Client: What is the starting design, and how does it sit on its target?

Consultant: The target is a PepSY domain-containing protein from Sneathiella, possibly a single domain of it: MYTKFMIIPFVAATTFSFSALASSVPPANSMALSDVLQSVERQFSPTYIDEVNWDDDGYWEVEYVDQYGSKREIKIDPITGDVRK

The starting design is a 71-residue minibinder: QRLLPIYFNTAVRLDDGIYFVKGVIGPDGRLRFKLRRDDREFREVEISELPEEVRRVAEEFRSYVERRRAQ

Co-folded model of the target and the binder:
Amino acid sequence: MYTKFMIIPFVAATTFSFSALASSVPPANSMALSDVLQSVERQFSPTYIDEVNWDDDGYWEVEYVDQYGSKREIKIDPITGDVRK
Amino acid sequence: QRLLPIYFNTAVRLDDGIYFVKGVIGPDGRLRFKLRRDDREFREVEISELPEEVRRVAEEFRSYVERRRAQ
Repeated sequence: MYTKFMIIPFVAATTFSFSALASSVPPANSMALSDVLQSVERQFSPTYIDEVNWDDDGYWEVEYVDQYGSKREIKIDPITGDVRK
Repeated sequence: QRLLPIYFNTAVRLDDGIYFVKGVIGPDGRLRFKLRRDDREFREVEISELPEEVRRVAEEFRSYVERRRAQ
């Protein structure tokens, strides 16, 4: 009796952005981070902001939970406060 | 109802390594900063112990957290 069983484990592909050069901070002429986060609250009315990262491409990356419980991720220009994309 | 944690993360490359900064709000609503170099363990620090390059944004994040708690 041959039972060929192939277990394909679920692989949660966690993609880590590895910057060979460390992230820096926003330029000196940038909005204060507190104002950026207030703007996110006003624009998107999240249940809460979950995570804030300075991205290696020069943007704030803000992760929030929306009113439906879904996580959303946006990038914010530190100088203008505009949402990218 | 307890506050949900907010994580603040950034990194800065200095001459002696890459420093990773983490800001975490615990169940008590207090913001704590943690710092590690390269692959070492995080340790809890005050803002004044952070690399100067990140202190401004750490203070700005703290201001947001304090404003949020006041509401």

Its first strand pairs with the target's strand at D50, V52 and W54. Its helix lies across the target's V25–P26 loop and the helix carrying L33, L37 and E41. Every structure and outcome here is a model's prediction, plausible but untested by experiment.

Client: Take that as the template, meaning the best design so far. After N9G+V57Y+F61L, how well does it bind? N9 hydrogen-bonds to target E51 and N53, V57 rests on target V25, P26 and W60, and F61 on target L33 and L37.

Consultant: It is predicted to bind less well. Y57 keeps its neighbours, but glycine forfeits the side-chain hydrogen bonds, L61 hardly reaches the target's helix, and the binder shifts. Both shortened side chains may contribute.

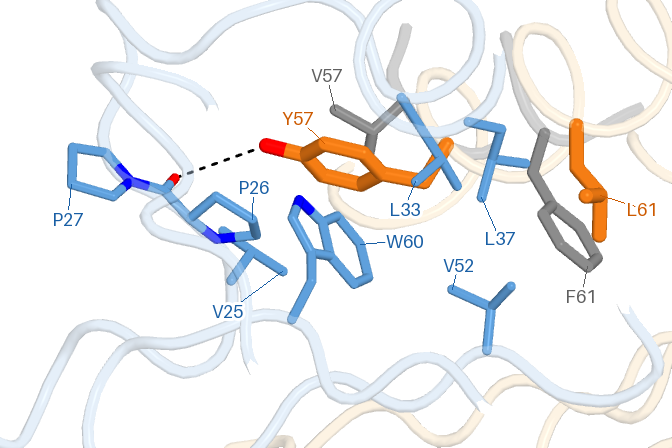
V57Y and F61L near target P26, L33 and W60, with old side chains gray, new ones orange and target residues blue. Dashes in these pictures mark polar contacts in a single prediction; some don't hold up in repeat predictions, and the text doesn't count them.

Client: Is binding enhanced by F8E+E60V? F8 contacts target L33 and W60; E60 lies against target A32 and hydrogen-bonds to the L33 backbone.

Consultant: No, it is predicted to be greatly diminished, with no reliable placement. A charge among hydrophobic residues is probably costly, and valine cannot make glutamate's hydrogen bond.

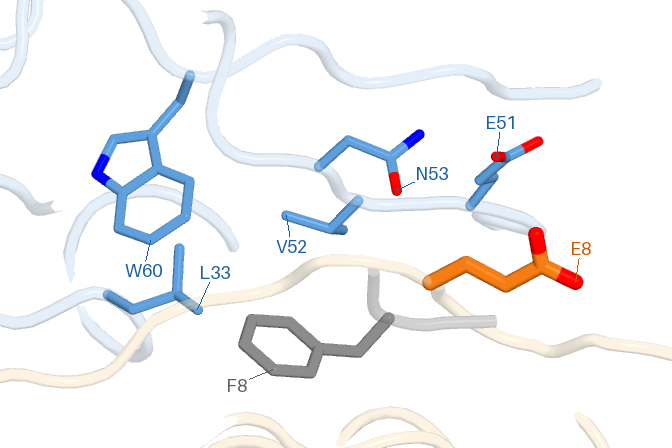
F8E beside target L33, V52 and W60.

Client: Does P5D+F8H+Y64S improve binding? Besides F8, this replaces P5, which grazes target D50, and Y64, which covers target S34 and L37 and hydrogen-bonds to E41.

Consultant: No, the model makes it far worse and finds no convincing pose. Smaller, more polar residues at 8 and 64 plausibly leave hydrophobic surface uncovered.

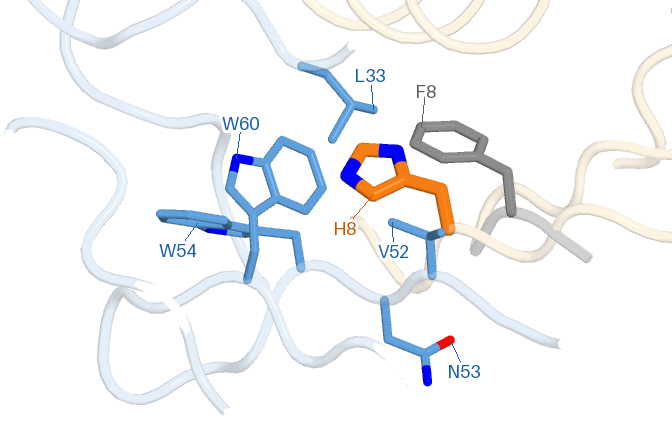
F8H overlaid on the template's pose, near target L33 and W60.

Client: How does R13L+R56Y+R68M fare? R13 lies on target L21 and A22, R56 hydrogen-bonds to target P26's backbone, and R68 brushes target Y48 and I49.

Consultant: Predicted binding is much weaker, and the pose uncertain. Losing three arginines may matter against this acidic domain, but the contacts single out none.

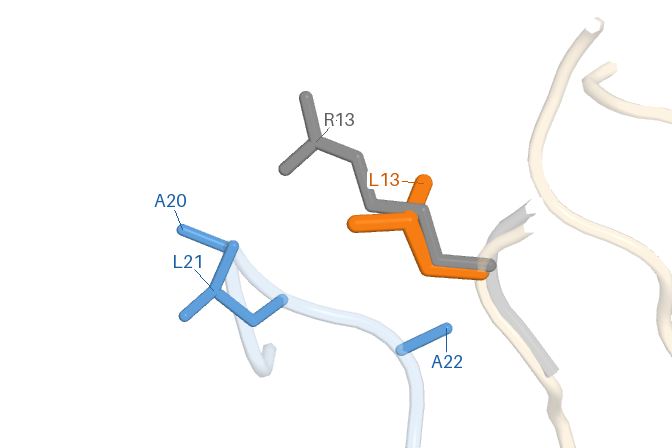
R13L overlaid on the template's pose, near target L21 and A22.

Client: Does F8Y+F61K enhance binding? Both phenylalanines touch target L33.

Consultant: No, expected binding drops sharply, without a dependable pose. A hydroxyl and a charge probably suit this greasy patch poorly.

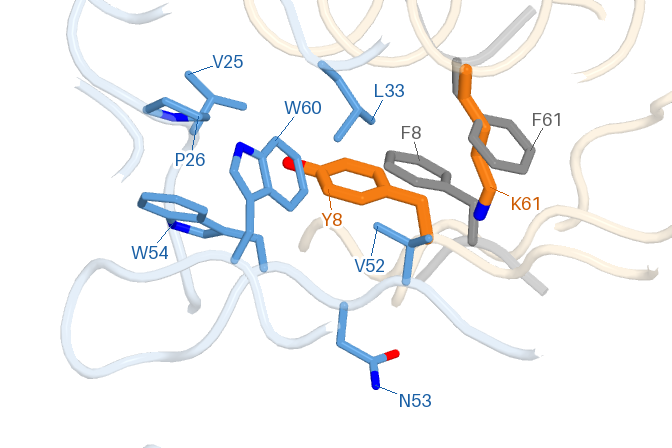
F8Y and F61K overlaid on the template's pose, around target L33, V52 and W60.

Client: Is F8W+D15P+S63E an improvement? F8 sits on target L33 and W60, D15 has no lasting contact, and S63 skims target S34.

Consultant: Yes, by prediction, and it becomes the template. W8 and F61 now meet target V52, and E63 hydrogen-bonds to target S34, though N9's backbone bond to target W54 lapses. Tryptophan's large hydrophobic face and glutamate's reach could both help.

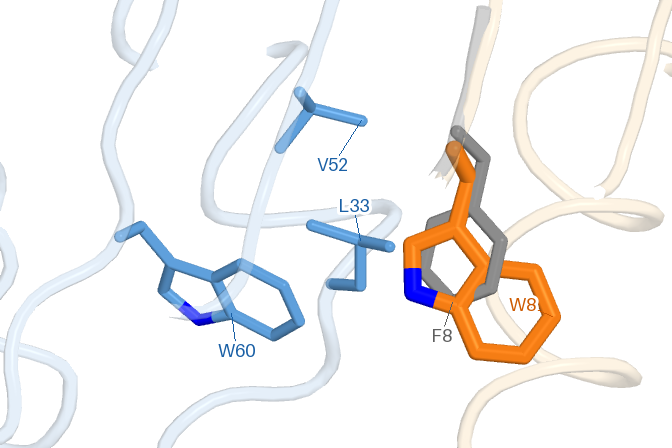
F8W among target L33, V52 and W60.

Client: After I6L+T10Q, how well does it bind? I6 lies against target I49 and D50, and T10 hydrogen-bonds to target S24's backbone.

Consultant: Much better, the model says, so both substitutions carry forward. L6 keeps the same partners, while Q10 keeps its bond and also reaches target W54. N9 regains its backbone bond, and R13 adds a bond to target S24 and a salt bridge to D56. The strand probably seats more fully, though the credit cannot be divided.

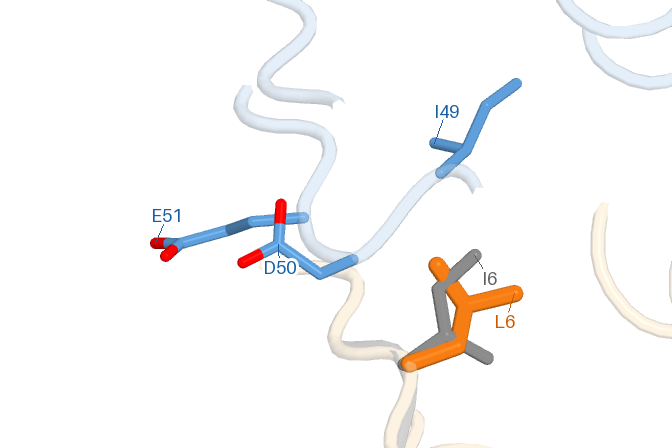
I6L beside target I49, D50 and E51.

Client: Is binding enhanced by L4R+L6I+Y64W? L4 touches target Y48, L6 target I49 and D50, and Y64 the target's helix.

Consultant: No, predicted binding is diminished. R4 hydrogen-bonds to target Y48 and W64 reaches target I49, but I6 loses that residue. Leucine's shape may fit better there, or tryptophan may be too bulky at 64.

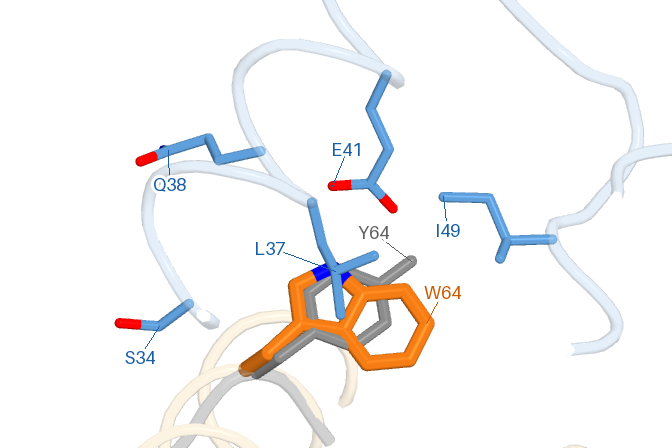
Y64W against target S34, L37, E41 and I49.

Client: Does L4N+R55Q+V57S help? L4 contacts target Y48, R55 has no regular partner, and V57 sits on target P26 and W60.

Consultant: No, it is modelled as worse. N4 still meets Y48, but S57 only grazes its neighbours, and R13's salt bridge goes. Serine is probably too small and polar for that site.

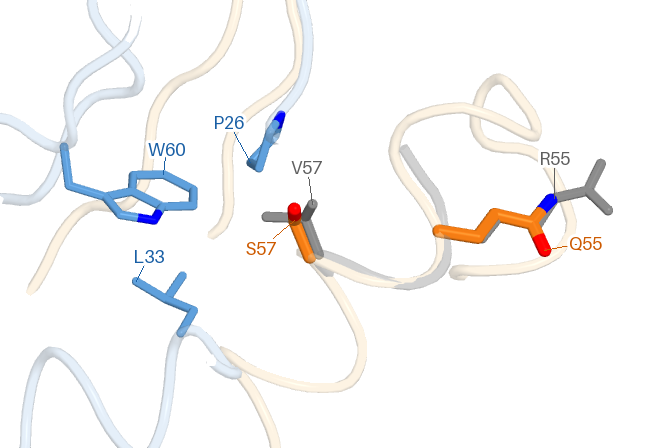
V57S and R55Q, shown with target P26, L33 and W60.

Client: How well does P5R+Y64W bind? P5 lightly touches target Y48, I49 and D50, and Y64 hydrogen-bonds to target E41.

Consultant: Less well than the template, by prediction. R5 gains a hydrogen bond to target Y48, while W64 loses the one to E41. Both variants carrying W64 decline, suggesting that tyrosine fits better, though neither isolates it.

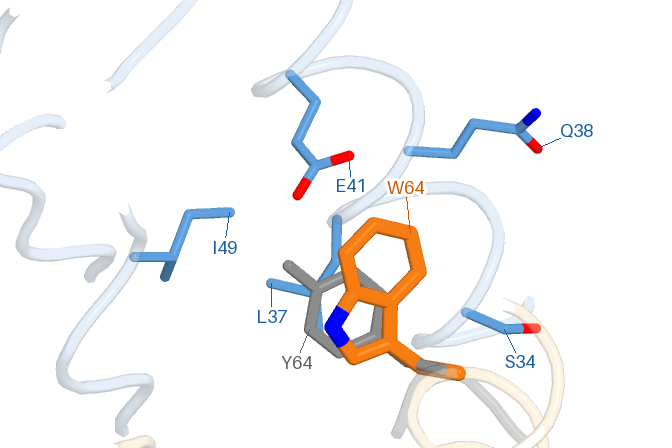
Y64W beside target L37, Q38 and E41.

Client: Does L4N+Y7R+R56F enhance binding? L4 touches target Y48, Y7 pairs through its backbone with target D50 and V52, and R56 bonds to target P26's backbone.

Consultant: Yes, predicted binding is enhanced, making this the template. R7 keeps the pairing and lies against target E51, F56 settles on target V25, and P5 joins N4 on target Y48. A positive charge beside two acidic residues is a plausible benefit.

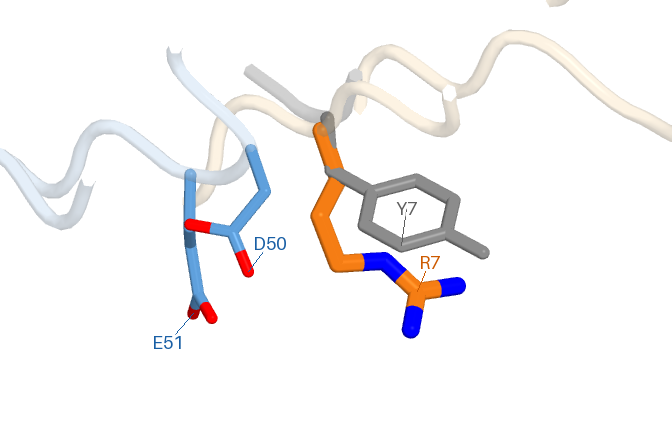
Y7R next to target D50 and E51.

Client: Does F20Y+F56R improve binding? F20 makes no consistent target contact, and F56 rests on target V25.

Consultant: No, the prediction is roughly neutral, and the template stays. Y20 remains uninvolved, R56 skirts the target's loop, and binder V12 picks up V25. The ring at 56 seems dispensable.

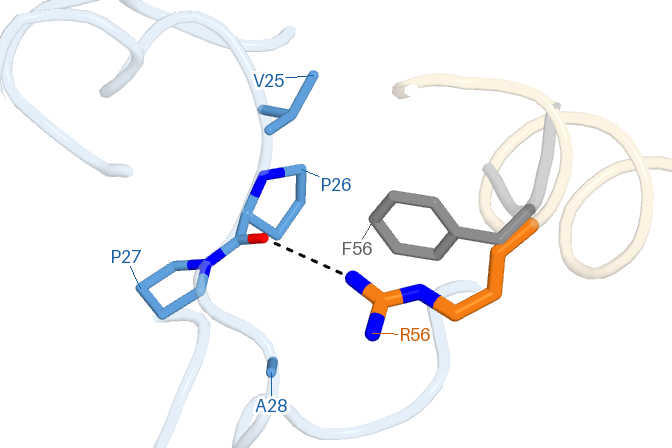
F56R along target V25, P26, P27 and A28.

Client: What about R7Y+V57S? R7 lies on target E51, and V57 on target P26 and W60.

Consultant: It is expected to bind far less well, with no trustworthy pose. Removing both a complementary charge and a hydrophobic contact may weaken strand and helix together.

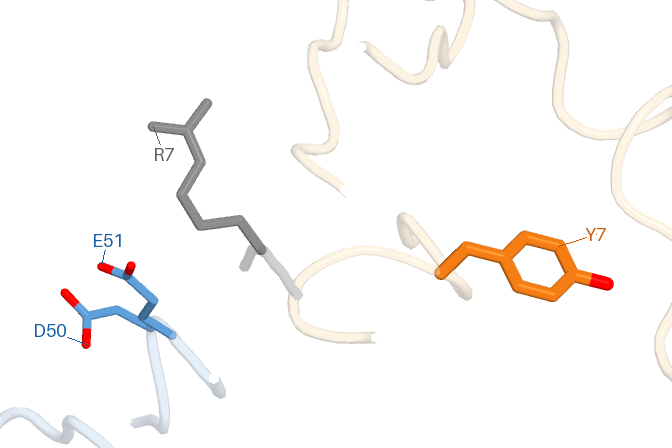
R7Y overlaid on the template's pose, near target D50 and E51.

Client: Is binding enhanced by R7Y+E53Q+R67A? Alongside R7, this changes E53, which touches target F18, and R67, which forms a salt bridge with target D35 and a hydrogen bond with Q38.

Consultant: No, it is diminished in the model. Y7 retains only the backbone pairing, Q53 leaves F18, and A67 makes neither bond. Losing two positive charges near acidic residues is a likely cause.

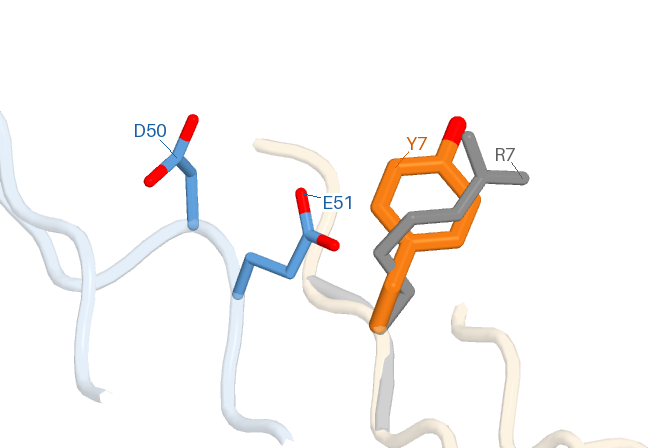
R7Y beside target D50 and E51.

Client: Does N4S+R7Y+N9F improve things? N4 touches target Y48, R7 target E51, and N9 hydrogen-bonds to target E51 and N53.

Consultant: No, predicted binding is far worse. S4 keeps its contact and Y7 even hydrogen-bonds to E51, but F9 holds only the backbone pairing. As with glycine, asparagine's side-chain bonds are probably missed. Every R7Y variant has declined, although always with other substitutions.

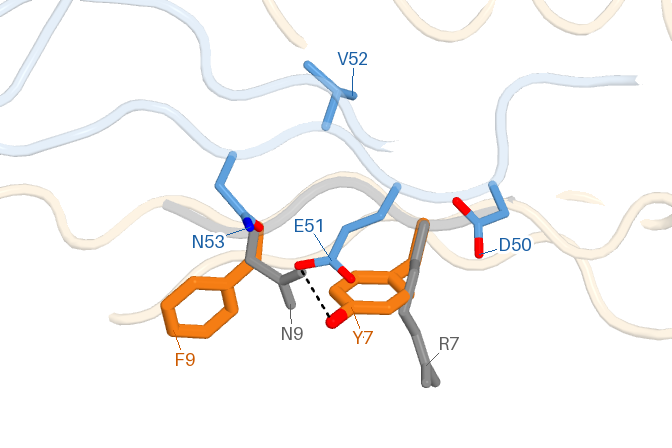
R7Y and N9F along target D50, E51, V52 and N53.

Client: How well does P5Y+V12N+R67H bind? P5 lies on target Y48, V12 brushes target S24, and R67 engages target D35 and Q38.

Consultant: Less well, according to the prediction. Y5 stays on Y48, N12 bonds to S24's backbone and H67 to target E41. However, the D35 salt bridge and R68's bond to target I49's backbone disappear, which may outweigh those gains.

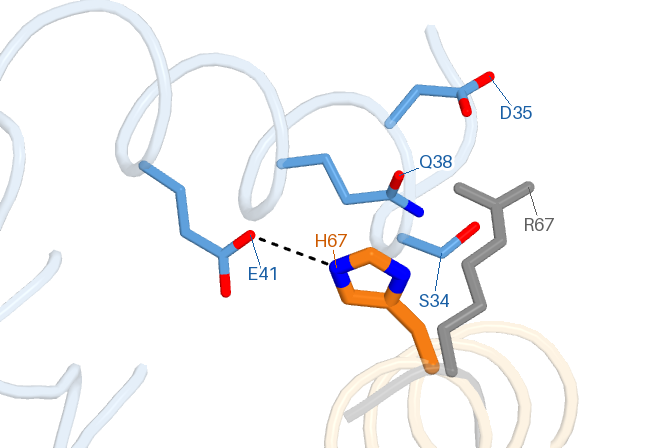
R67H near target D35, Q38 and E41.

Client: Does R2I+A11P+E41P enhance binding? The binder's R2 and E41 have no persistent contacts, and A11 just reaches target S24.

Consultant: No, modelled binding is essentially unaltered, so the template stands. P11 grazes target S24 and W54, and the others stay clear. These positions probably contribute little to the interface.

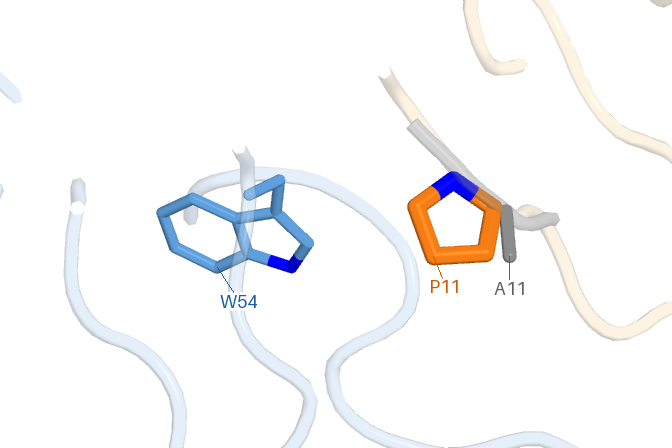
A11P near target W54.

Client: Does Q10R+V54F+R67T improve binding? Q10 contacts target S24 and W54, V54 target V25, and R67 target D35 and Q38.

Consultant: No, it is predicted to be much worse, and its placement is unreliable. Larger residues at 10 and 54 may crowd the target's loop, and threonine cannot form a salt bridge.

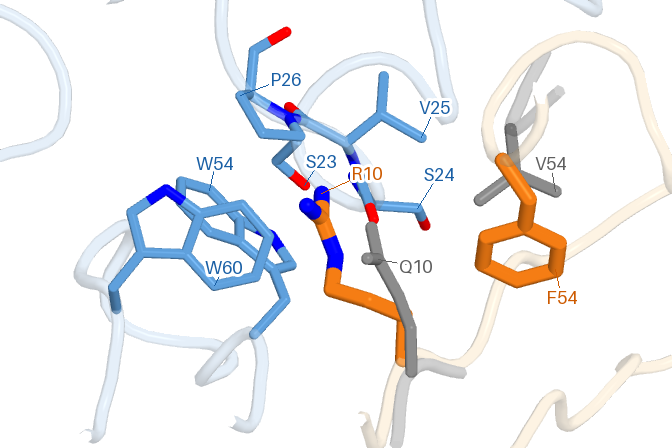
Q10R and V54F overlaid on the template's pose, near target S24, V25 and W54.

Client: After F56R+V57S, how well does it bind? F56 covers target V25, and V57 target P26 and W60.

Consultant: Predicted binding is weaker. R56 bonds to the backbone of target A28 and S30, but S57 makes only glancing contacts. Since F56R was roughly neutral alongside F20Y, losing valine's hydrophobic packing is the likelier cause.

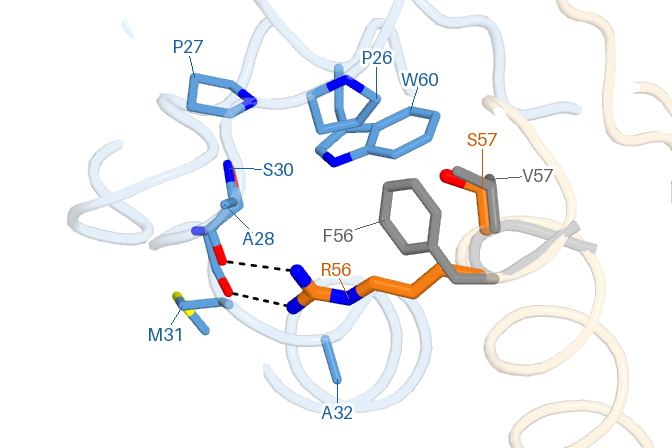
F56R and V57S near target P26, A28, S30 and W60.

Client: Which design is best overall?

Consultant: The template from step 11, carrying L4N+I6L+Y7R+F8W+T10Q+D15P+R56F+S63E. It has a confidently modelled interface and is predicted to bind far better than the start: QRLNPLRWNQAVRLPDGIYFVKGVIGPDGRLRFKLRRDDREFREVEISELPEEVRFVAEEFREYVERRRAQ

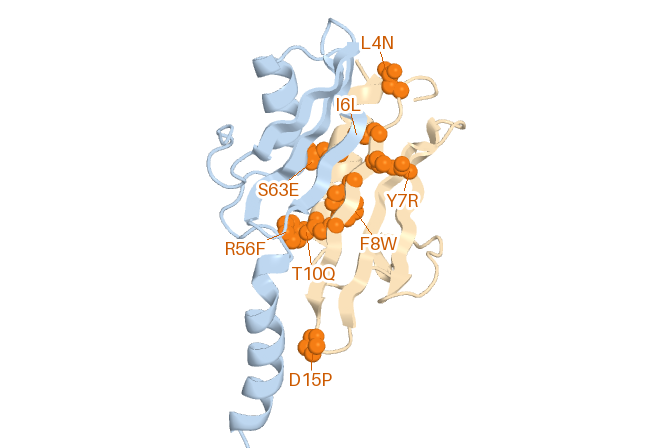
The final complex, with the target pale blue, the binder pale orange and side chains that differ from the start as orange spheres.

Client: So what does this target want from a binder?

Consultant: The predictions favor a strand that pairs, through binder positions 7 and 9, with target D50, V52 and W54. Along it they favor leucine at 6, arginine at 7 beside target E51, a large hydrophobic ring at 8, asparagine at 9 for target E51 and N53, glutamine at 10 against target W54, and arginine at 13 for target D56.

On the binder's helix, they favor V57 and F61 covering the hydrophobic patch of target P26, L33, V52 and W60. Around that, E60, E63, Y64 and R67 supply polar bonds to the L33 backbone, S34, E41 and D35 of the target, respectively. Binder positions 2, 11, 20, 41 and 56 appear tolerant.

The predictions argue against polar or charged replacements at 8, 57 and 61, tryptophan at 64, and giving up N9 or the arginines facing acidic residues. Because substitutions always came in groups, each individual preference remains an inference.